Interviewer: The target is recombination protein NinB, with this sequence: MEKQVFNLVSPLVRRNAAHAIANVPDGYRCELRPRTRTLDQNSLLWSCLNDLARQVEWPINGKQERLSPHDWKDIMTASLWQENRVAMGVRGGFVMLGRRTSTMSVRAMTELVDFIHAFGDDHGVQWSPTSLGRDL

The starting minibinder is: SAEEEVDKIMDDANYLLFLAKEAIKNGEMSKELAKEFFEKIADLEDKVDILEEEMEESTTKSKETIKKILNMLEDLRELLNELKQIIREAIQ

Structure prediction before any mutation:
């Protein structure tokens, strides 16, 4: 039997975790640690990006357009940390050099979310509960 | 680049995770919707398989670069497996 992970978010899951501990063979290791923020922070990030995608138009070649959450991720990360990734734009066409979020530290993710919130507030975004950190 | 492709697949996977969690919270995760998620997850798994094969066949990238990309692909498989588990639990 391989590794089991229980995210203790409900009484049912807590009971399932207790049952598993009681029934695994001798020699298993039990580890208790805070749930990784990566999954909850990813849900928070993409909820914010989805709110931007739904509510904010952005000027592309002189026209106001809707962008995807993926486009917003590239714009927001490039804008926040652009000084480390400035390489393009010489010809008017360029590759967006947004920062990878897949390996981002907890602190860097917090900075990104705060930046997105400030931007969206300035653009009249109505944040969903998930974008405010609720019900992650 | 291969690193950019992995990051893009990871973004897609994390966005699917967000959408799946929202559907579950709203009581909207039916077996029919879950099938749509599983199909999209399978497409991402196919992309991971392709990139993994490209890294194993590469003769131009350093061993260090290949190892980094393969580790990222392993992390991505774990994310996709967790996503499938979350959905399966929701539809019983």
């Amino acid at each position: 039997m391989e590794k089991q992970v229980f995210n203790l978010v409900s009484p049912l899951v807590r009971r399932n975790a207790a049952h598993a501990i009681a029934n695994v063979p001798d020699g298993y290791r039990c580890e208790l640690r805070p749930r990784t923020r990566t999954l909850d922070q990813n849900s928070l990030l993409w909820s914010c990006l989805n709110d931007l995608a739904r509510q904010v138009e952005w000027p592309i070649n002189g026209k106001q357009e809707r962008l995807s959450p993926h486009d917003w991720k590239d714009i927001m990360t490039a804008s926040l940390w652009q000084e480390n990734r400035v390489a393009m734009g010489v010809r008017g066409g360029f590759v967006m050099l947004g920062r990878r979020t897949s390996t981002m530290s907890v602190r860097a993710m917090t900075e990104l979310v705060d930046f997105i919130h400030a931007f969206g507030d300035d653009h009249g975004v109505q944040w969903s509960p998930t974008s405010l950190g609720r019900d992650l | 680049s291969a690193e950019e492709e992995v990051d893009k697949i990871m973004d897609d996977a994390n966005y699917l995770l967000f959408l799946a969690k929202e559907a579950i919270k709203n009581g909207e995760m039916s077996k029919e919707l879950a099938k749509e998620f599983f199909e999209k997850i399978a497409d991402l798994e196919d992309k991971v398989d392709i990139l993994e094969e490209e890294m194993e066949e590469s003769t131009t990238k350093s061993k260090e670069t290949i190892k980094k990309i393969l580790n990222m692909l392993e992390d991505l498989r774990e994310l996709l497996n967790e996503l499938k588990q979350i959905i399966r639990e929701a539809i019983q």

Designer: Every structure and outcome here is computed; none is measured.

Interviewer: If D11T goes into the binder, is the complex more or less stable?

Designer: Far less stable, by prediction. D11, on helix 1, forms a salt bridge with the target's K73, hydrogen-bonds to T101 and rests against W46. With threonine, no reliable binding arrangement emerges, probably because K73 loses a charged partner. The starting design stays the template.

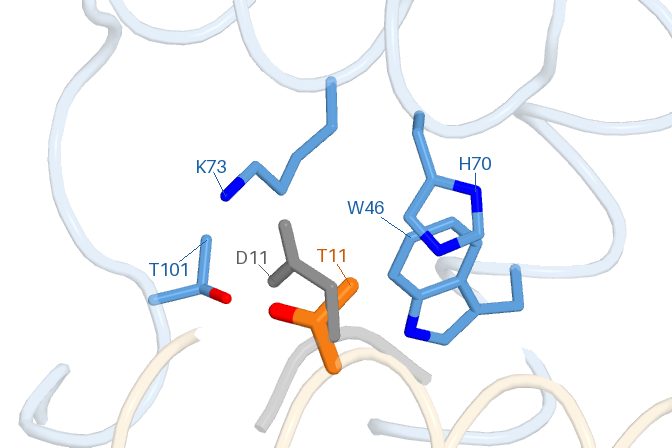
Binder mutation D11T near the target's W46, H70, K73 and T101, with the old side chain gray, the new one orange and target residues blue. Each close-up shows one of several predicted models, with close polar atoms joined by dashes; only those that persist from model to model count as bonds in the text.

Interviewer: How do N14F and N81I together affect the bound state?

Designer: They are predicted to stabilise it, and become part of the template. On helix 1, F14 gives up asparagine's hydrogen bond to the target's N42 but still lies against N42 and W46, and now reaches L39. On helix 3, N81 has no lasting contact, whereas I81 meets the target's K3 and V5. Both plausibly bury more nonpolar surface, though this step cannot divide the credit.

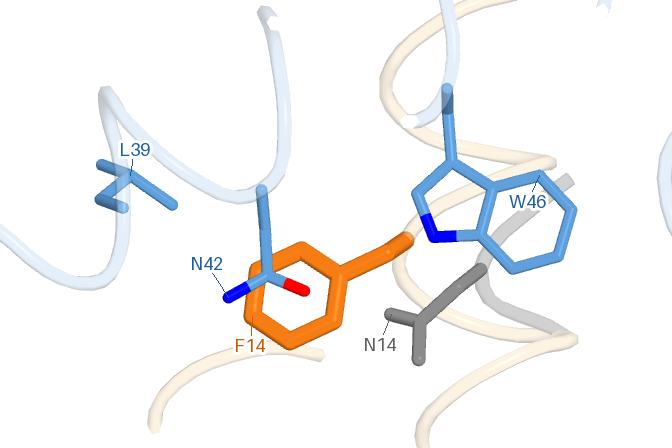
N14F beside the target's L39, N42 and W46.

Interviewer: Does L79Q help or hurt binding?

Designer: Neither, in the prediction. Leucine and glutamine both just graze the target's L39 from helix 3, so little seems to depend on polarity there. The template keeps L79.

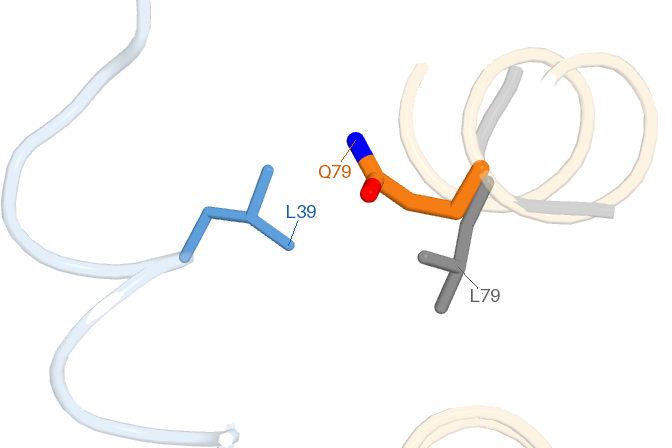
L79Q beside the target's L39.

Interviewer: Would E4H, D7L, L17Y and K21Q strengthen the grip?

Designer: No, the modelled grip weakens, so all are dropped. D7, on helix 1, pairs with the target's K73 and hydrogen-bonds to the loop at T101 and S102. Leucine can do neither and merely leans on T101, making it my main suspect. H4 loses a faint contact with the target's R100. Y17 settles against its L39 and Q21 bonds to its S43, apparently without compensating.

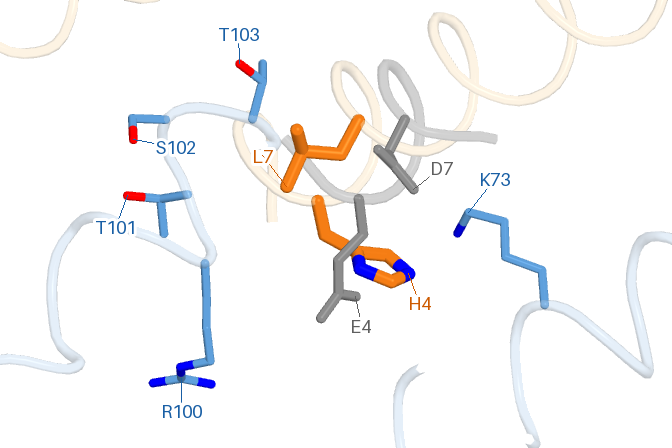
D7L and E4H near the target's K73 and R100 through T103.

Interviewer: With D11L and Q85L, is the complex more or less stable?

Designer: Much less stable, as computed, with no dependable placement of the binder. Leucine cannot reproduce D11's salt bridge to the target's K73, or Q85's hydrogen bond from helix 3 to the backbone of the target's V5. Either loss could matter, but the result echoes D11T. The template stands.

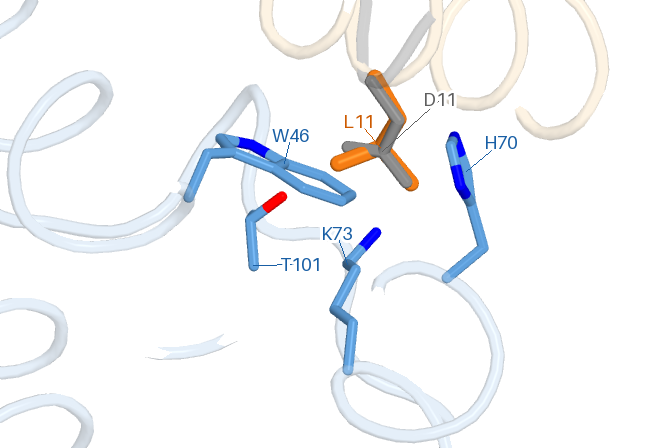
D11L, laid onto the earlier design's pose, near the target's W46, H70, K73 and T101.

Interviewer: What do F14V and F18L do to the bound state?

Designer: They are predicted to destabilise it, and neither is kept. V14 still meets the target's N42 and W46 but falls short of L39. A turn along the helix, L18 touches the target's S47 and N50 just as F18 does. That points toward the lost ring at 14, without proving it.

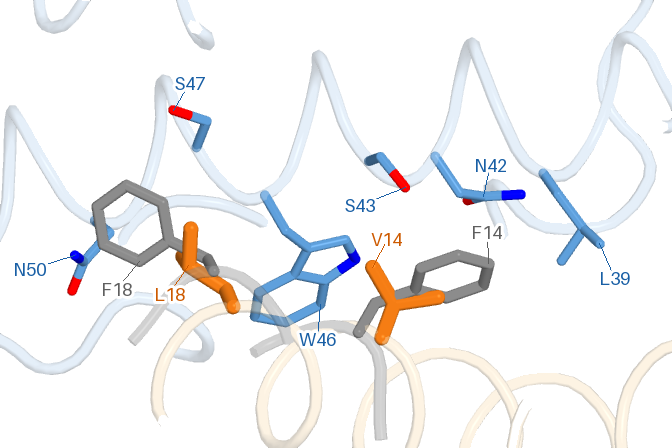
F14V and F18L among the target's L39, N42, W46, S47 and N50.

Interviewer: Does M72F help or hurt?

Designer: It hurts predicted binding, so methionine stays. M72, on helix 3, lies against the target's T103, while phenylalanine only skims T38 and S102. The rigid ring may fit less well beside this loop. New contacts elsewhere, including a salt bridge from binder R88 to target E2, do not rescue it.

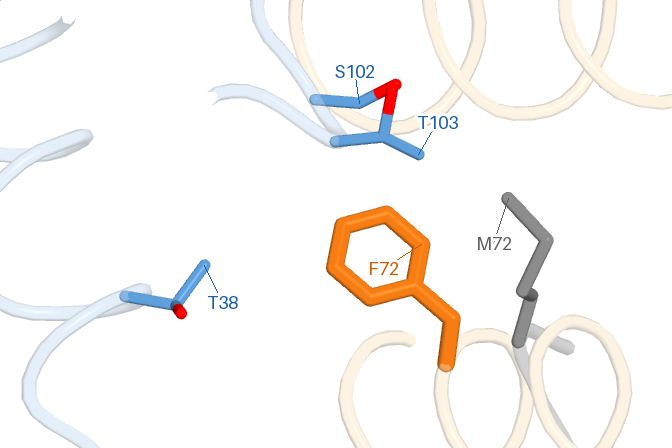
M72F near the target's T38, S102 and T103.

Interviewer: Would E22F and E89P tighten the grip?

Designer: No, the prediction is a looser grip, and the template is unchanged. E22 brushes the target's T130, and E89 its L12 and N16; neither replacement holds a contact. Such small losses explain little, though proline lacks a backbone amide hydrogen and may disturb the end of helix 3.

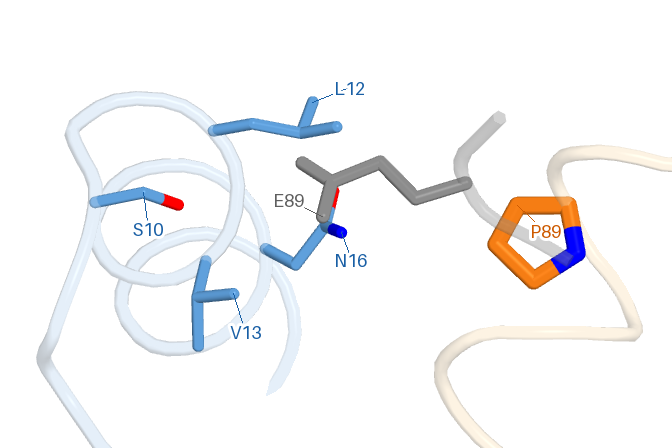
E89P near the target's S10, L12, V13 and N16.

Interviewer: Is the complex more or less stable with D7N and F14N?

Designer: Less stable in the model, so both are discarded. N7 has nearly aspartate's shape but no charge. It stays against the target's R100 while losing the K73 salt bridge and the hydrogen bonds to T101 and S102, suggesting that shape alone is insufficient. However, N14 also gives up the target's L39, so the blame may be shared.

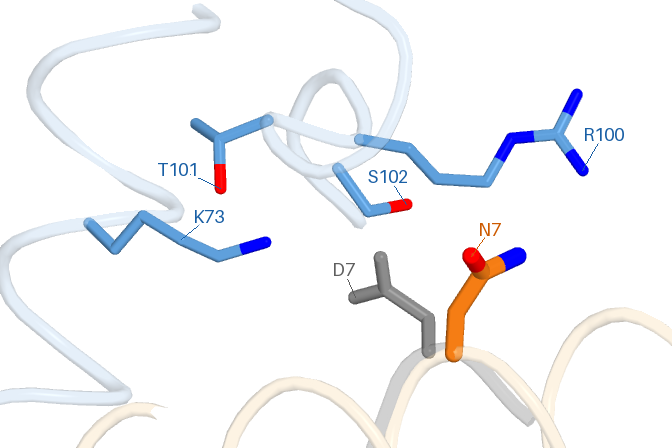
D7N near the target's K73, R100, T101 and S102.

Interviewer: How would you characterise the effect of F18V on the bound state?

Designer: It is predicted to be stabilised, and V18 joins the template. Valine keeps the contacts with the target's S47 and N50 and adds W46. Binder F14 now reaches target S43, and binder E22 pairs with target R54. A compact side chain may let the helices nestle together. Binder Y15 and K25 lose hydrogen bonds to target N50 and T130, as also happens with M72F, so those bonds seem dispensable.

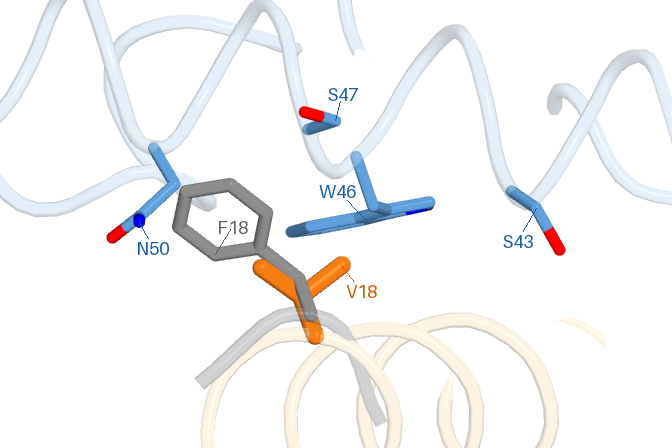
F18V among the target's S43, W46, S47 and N50.

Interviewer: Do M10Q, L17A, M72I and E78D help or hurt?

Designer: Together they help predicted binding, and all are carried forward. Q10 stays against the target's S102 and adds a hydrogen bond to N42, which methionine does not make. D78 preserves glutamate's salt bridges to the target's K3 and R33. Nearby, binder D75 gains a bridge to R33, and binder E82 bonds to target N7. A17 and I72 touch the target less than their predecessors. The added polar contacts may explain the gain, but no mutation is isolated.

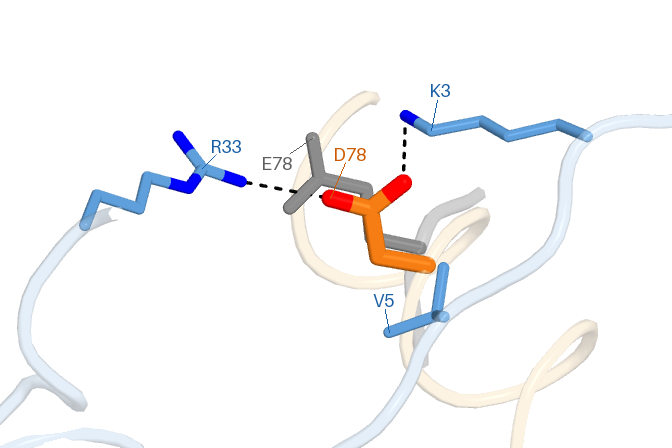
E78D near the target's K3, V5 and R33.

Interviewer: Would E4D and K25R strengthen the grip?

Designer: Yes, the computed grip strengthens, and both enter the template. The contacts don't show why. Either acid at position 4 forms a salt bridge with the target's R100, and position 25 simply trades a glancing contact with the target's P129 for one with T130.

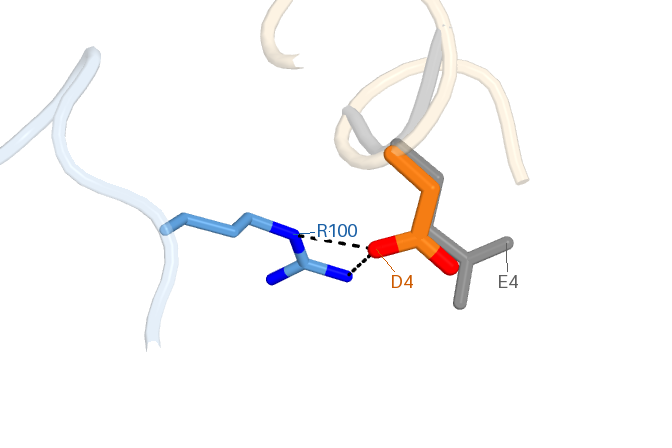
E4D beside the target's R100.

Interviewer: With D12Y and K21L, is the complex more or less stable?

Designer: Far less stable, by prediction, so neither stays. D12, on helix 1, hydrogen-bonds to the target's H70, which tyrosine hardly reaches. L21 loses only lysine's light touch on the target's L136. I suspect that H70 favors a short acceptor, although both mutations also remove a charge.

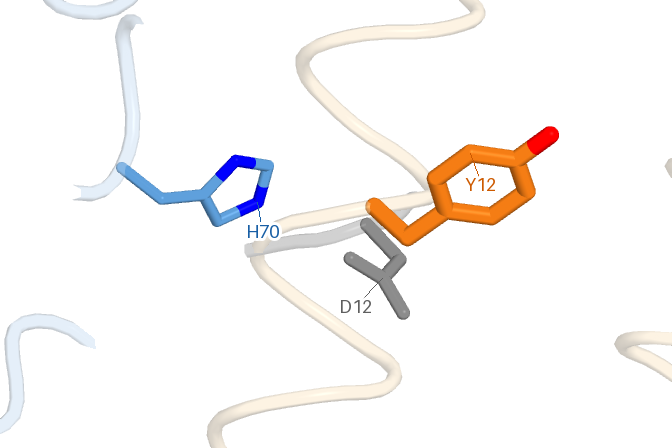
D12Y beside the target's H70.

Interviewer: What happens to the bound state with D4E and F14N?

Designer: It is strongly destabilised in the model, and the template stands. The binder shifts position. N14 keeps the target's N42 and W46 but loses L39 and S43, binder E4 no longer holds R100, and binder D7 loses part of its attachment to T101 and S102. Since glutamate at 4 reaches R100 in an earlier template, the missing ring seems the likelier cause.

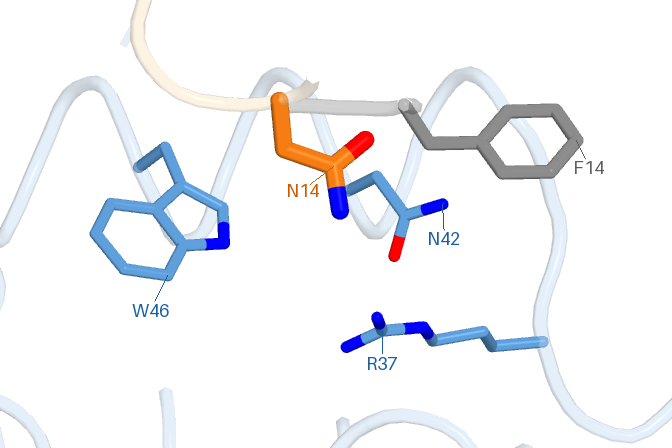
F14N, with the old binder laid onto the new pose, near the target's R37, N42 and W46.

Interviewer: Do Q10E and I81T help or hurt?

Designer: They hurt, according to the prediction, and are dropped. E10 remains against the target's S102 but loses the bond to N42, perhaps because a carboxylate cannot donate a hydrogen as an amide can. The smaller, more polar T81 retains the target's V5 but lets go of K3 and Q4. Either could account for it.

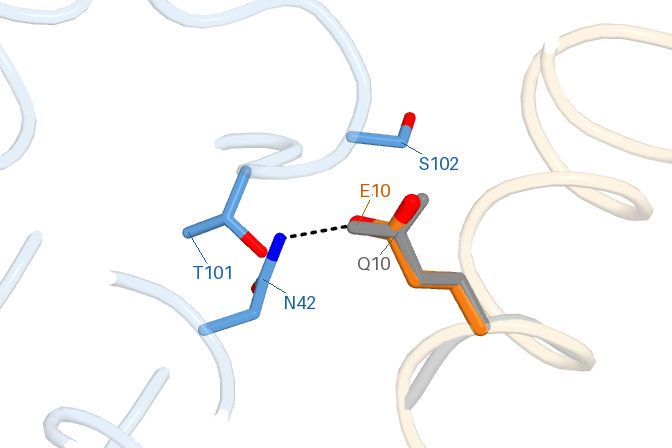
Q10E near the target's N42, T101 and S102.

Interviewer: Would E3Q, V6A, Q10D and F14Q improve the grip?

Designer: No, the predicted grip is much weaker, and none is kept. Q3 still rests on the target's R100, and A6 loses only a slight contact with S102. More tellingly, D10 lacks the hydrogen bond to the target's N42, and Q14 misses L39 and S43. Each replacement of F14 loses L39 and comes with a poorer result, though always alongside other mutations.

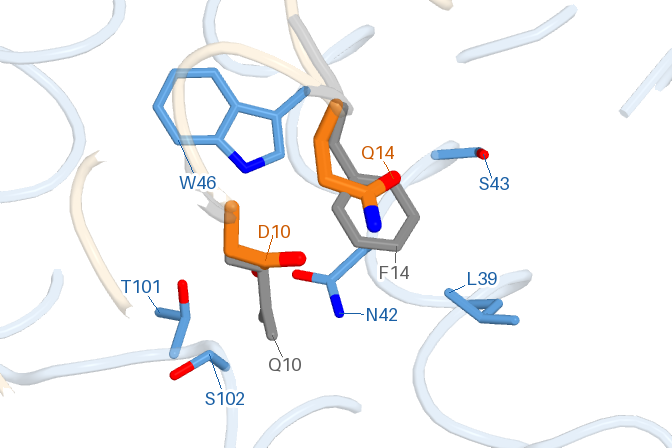
F14Q and Q10D near the target's L39, N42, S43, W46, T101 and S102.

Interviewer: Do D7Y and Q10S make the complex more or less stable?

Designer: Much less stable, as modelled, so the template keeps D7 and Q10. Y7 spreads over the target's R100, S102 and T103 but forfeits aspartate's salt bridge and hydrogen bonds. S10 appears too short to reach the target's N42, and binder D11 sits less closely against K73. Extra bulk seems a poor substitute for this polar network.

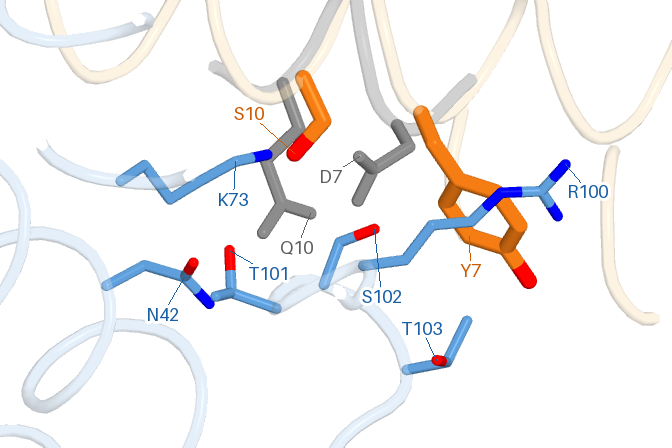
D7Y and Q10S near the target's N42, K73 and R100 through T103.

Interviewer: How do N71D and R88E affect the bound state?

Designer: It is predicted to be essentially unaltered, and neither is adopted. Position 71 has no stable target contact either way. Reversing the charge at 88 removes a salt bridge to the target's E2, so that pairing, near the ends of both chains, probably contributes little.

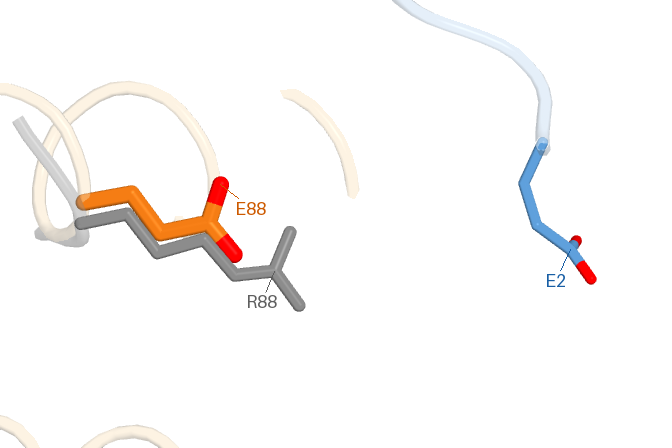
R88E beside the target's E2.

Interviewer: Does T59K help or hurt?

Designer: Neither, in the prediction. Position 59 lies in a binder loop where neither side chain engages the target. The template keeps threonine.

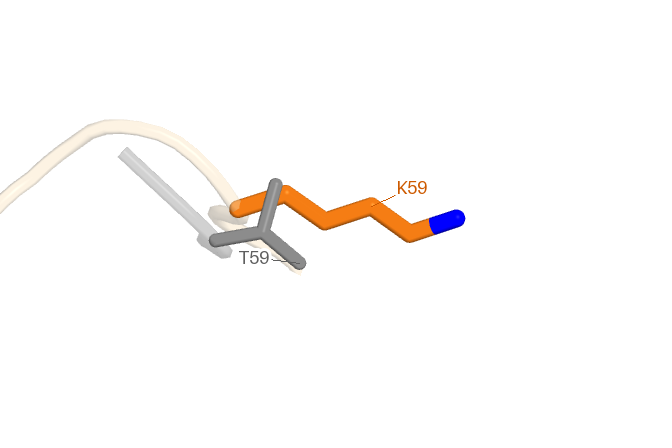
T59K, with no target residue close enough to be drawn.

Interviewer: Which design comes out best?

Designer: The template carrying E4D, M10Q, N14F, L17A, F18V, K25R, M72I, E78D and N81I, which is predicted to bind far better than the start. Its sequence is: SAEDEVDKIQDDAFYLAVLAKEAIRNGEMSKELAKEFFEKIADLEDKVDILEEEMEESTTKSKETIKKILNILEDLRDLLIELKQIIREAIQ

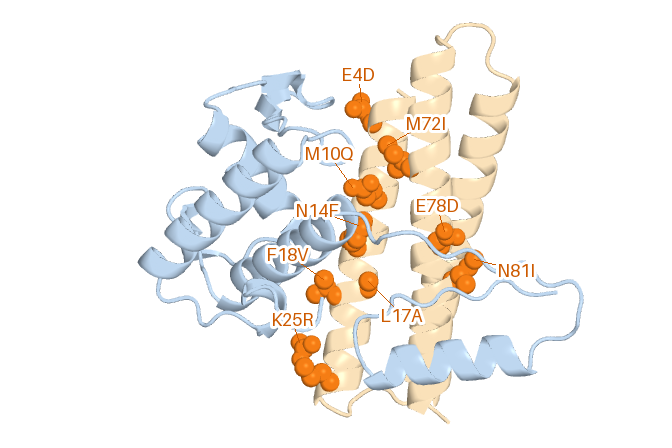
The whole final complex, with the target pale blue, the binder pale orange and side chains that differ from the start as orange spheres.

Interviewer: What does this target want from a binder?

Designer: The predictions favor a helix 1 with a polar patch beside a nonpolar one. Aspartates at 7 and 11 share the target's K73, with D7 also bonding to the loop at T101 and S102. Binder D4 pairs with target R100, D12 bonds to H70, and Q10 offers an amide to N42. Around the target's W46, the favored binder residues are a large ring at 14 that reaches L39, the untested Y15, and a compact valine at 18.

On helix 3, the predictions favor nonpolar I81 against the target's K3 through V5, with acids at 75 and 78 facing R33, while binder E82 and Q85 supply hydrogen bonds to the target's N-terminal stretch. Binder positions 59, 71, 79 and 88 tolerate the replacements tried.

The predictions argue against removing the charge at 7 or 11, shrinking F14, or putting a ring at 72, and less directly against tyrosine at 12 or an acid or serine at 10. Only D11, V18 and the ring at 72 rest on single mutations; the other preferences are inferred from contacts and combined changes.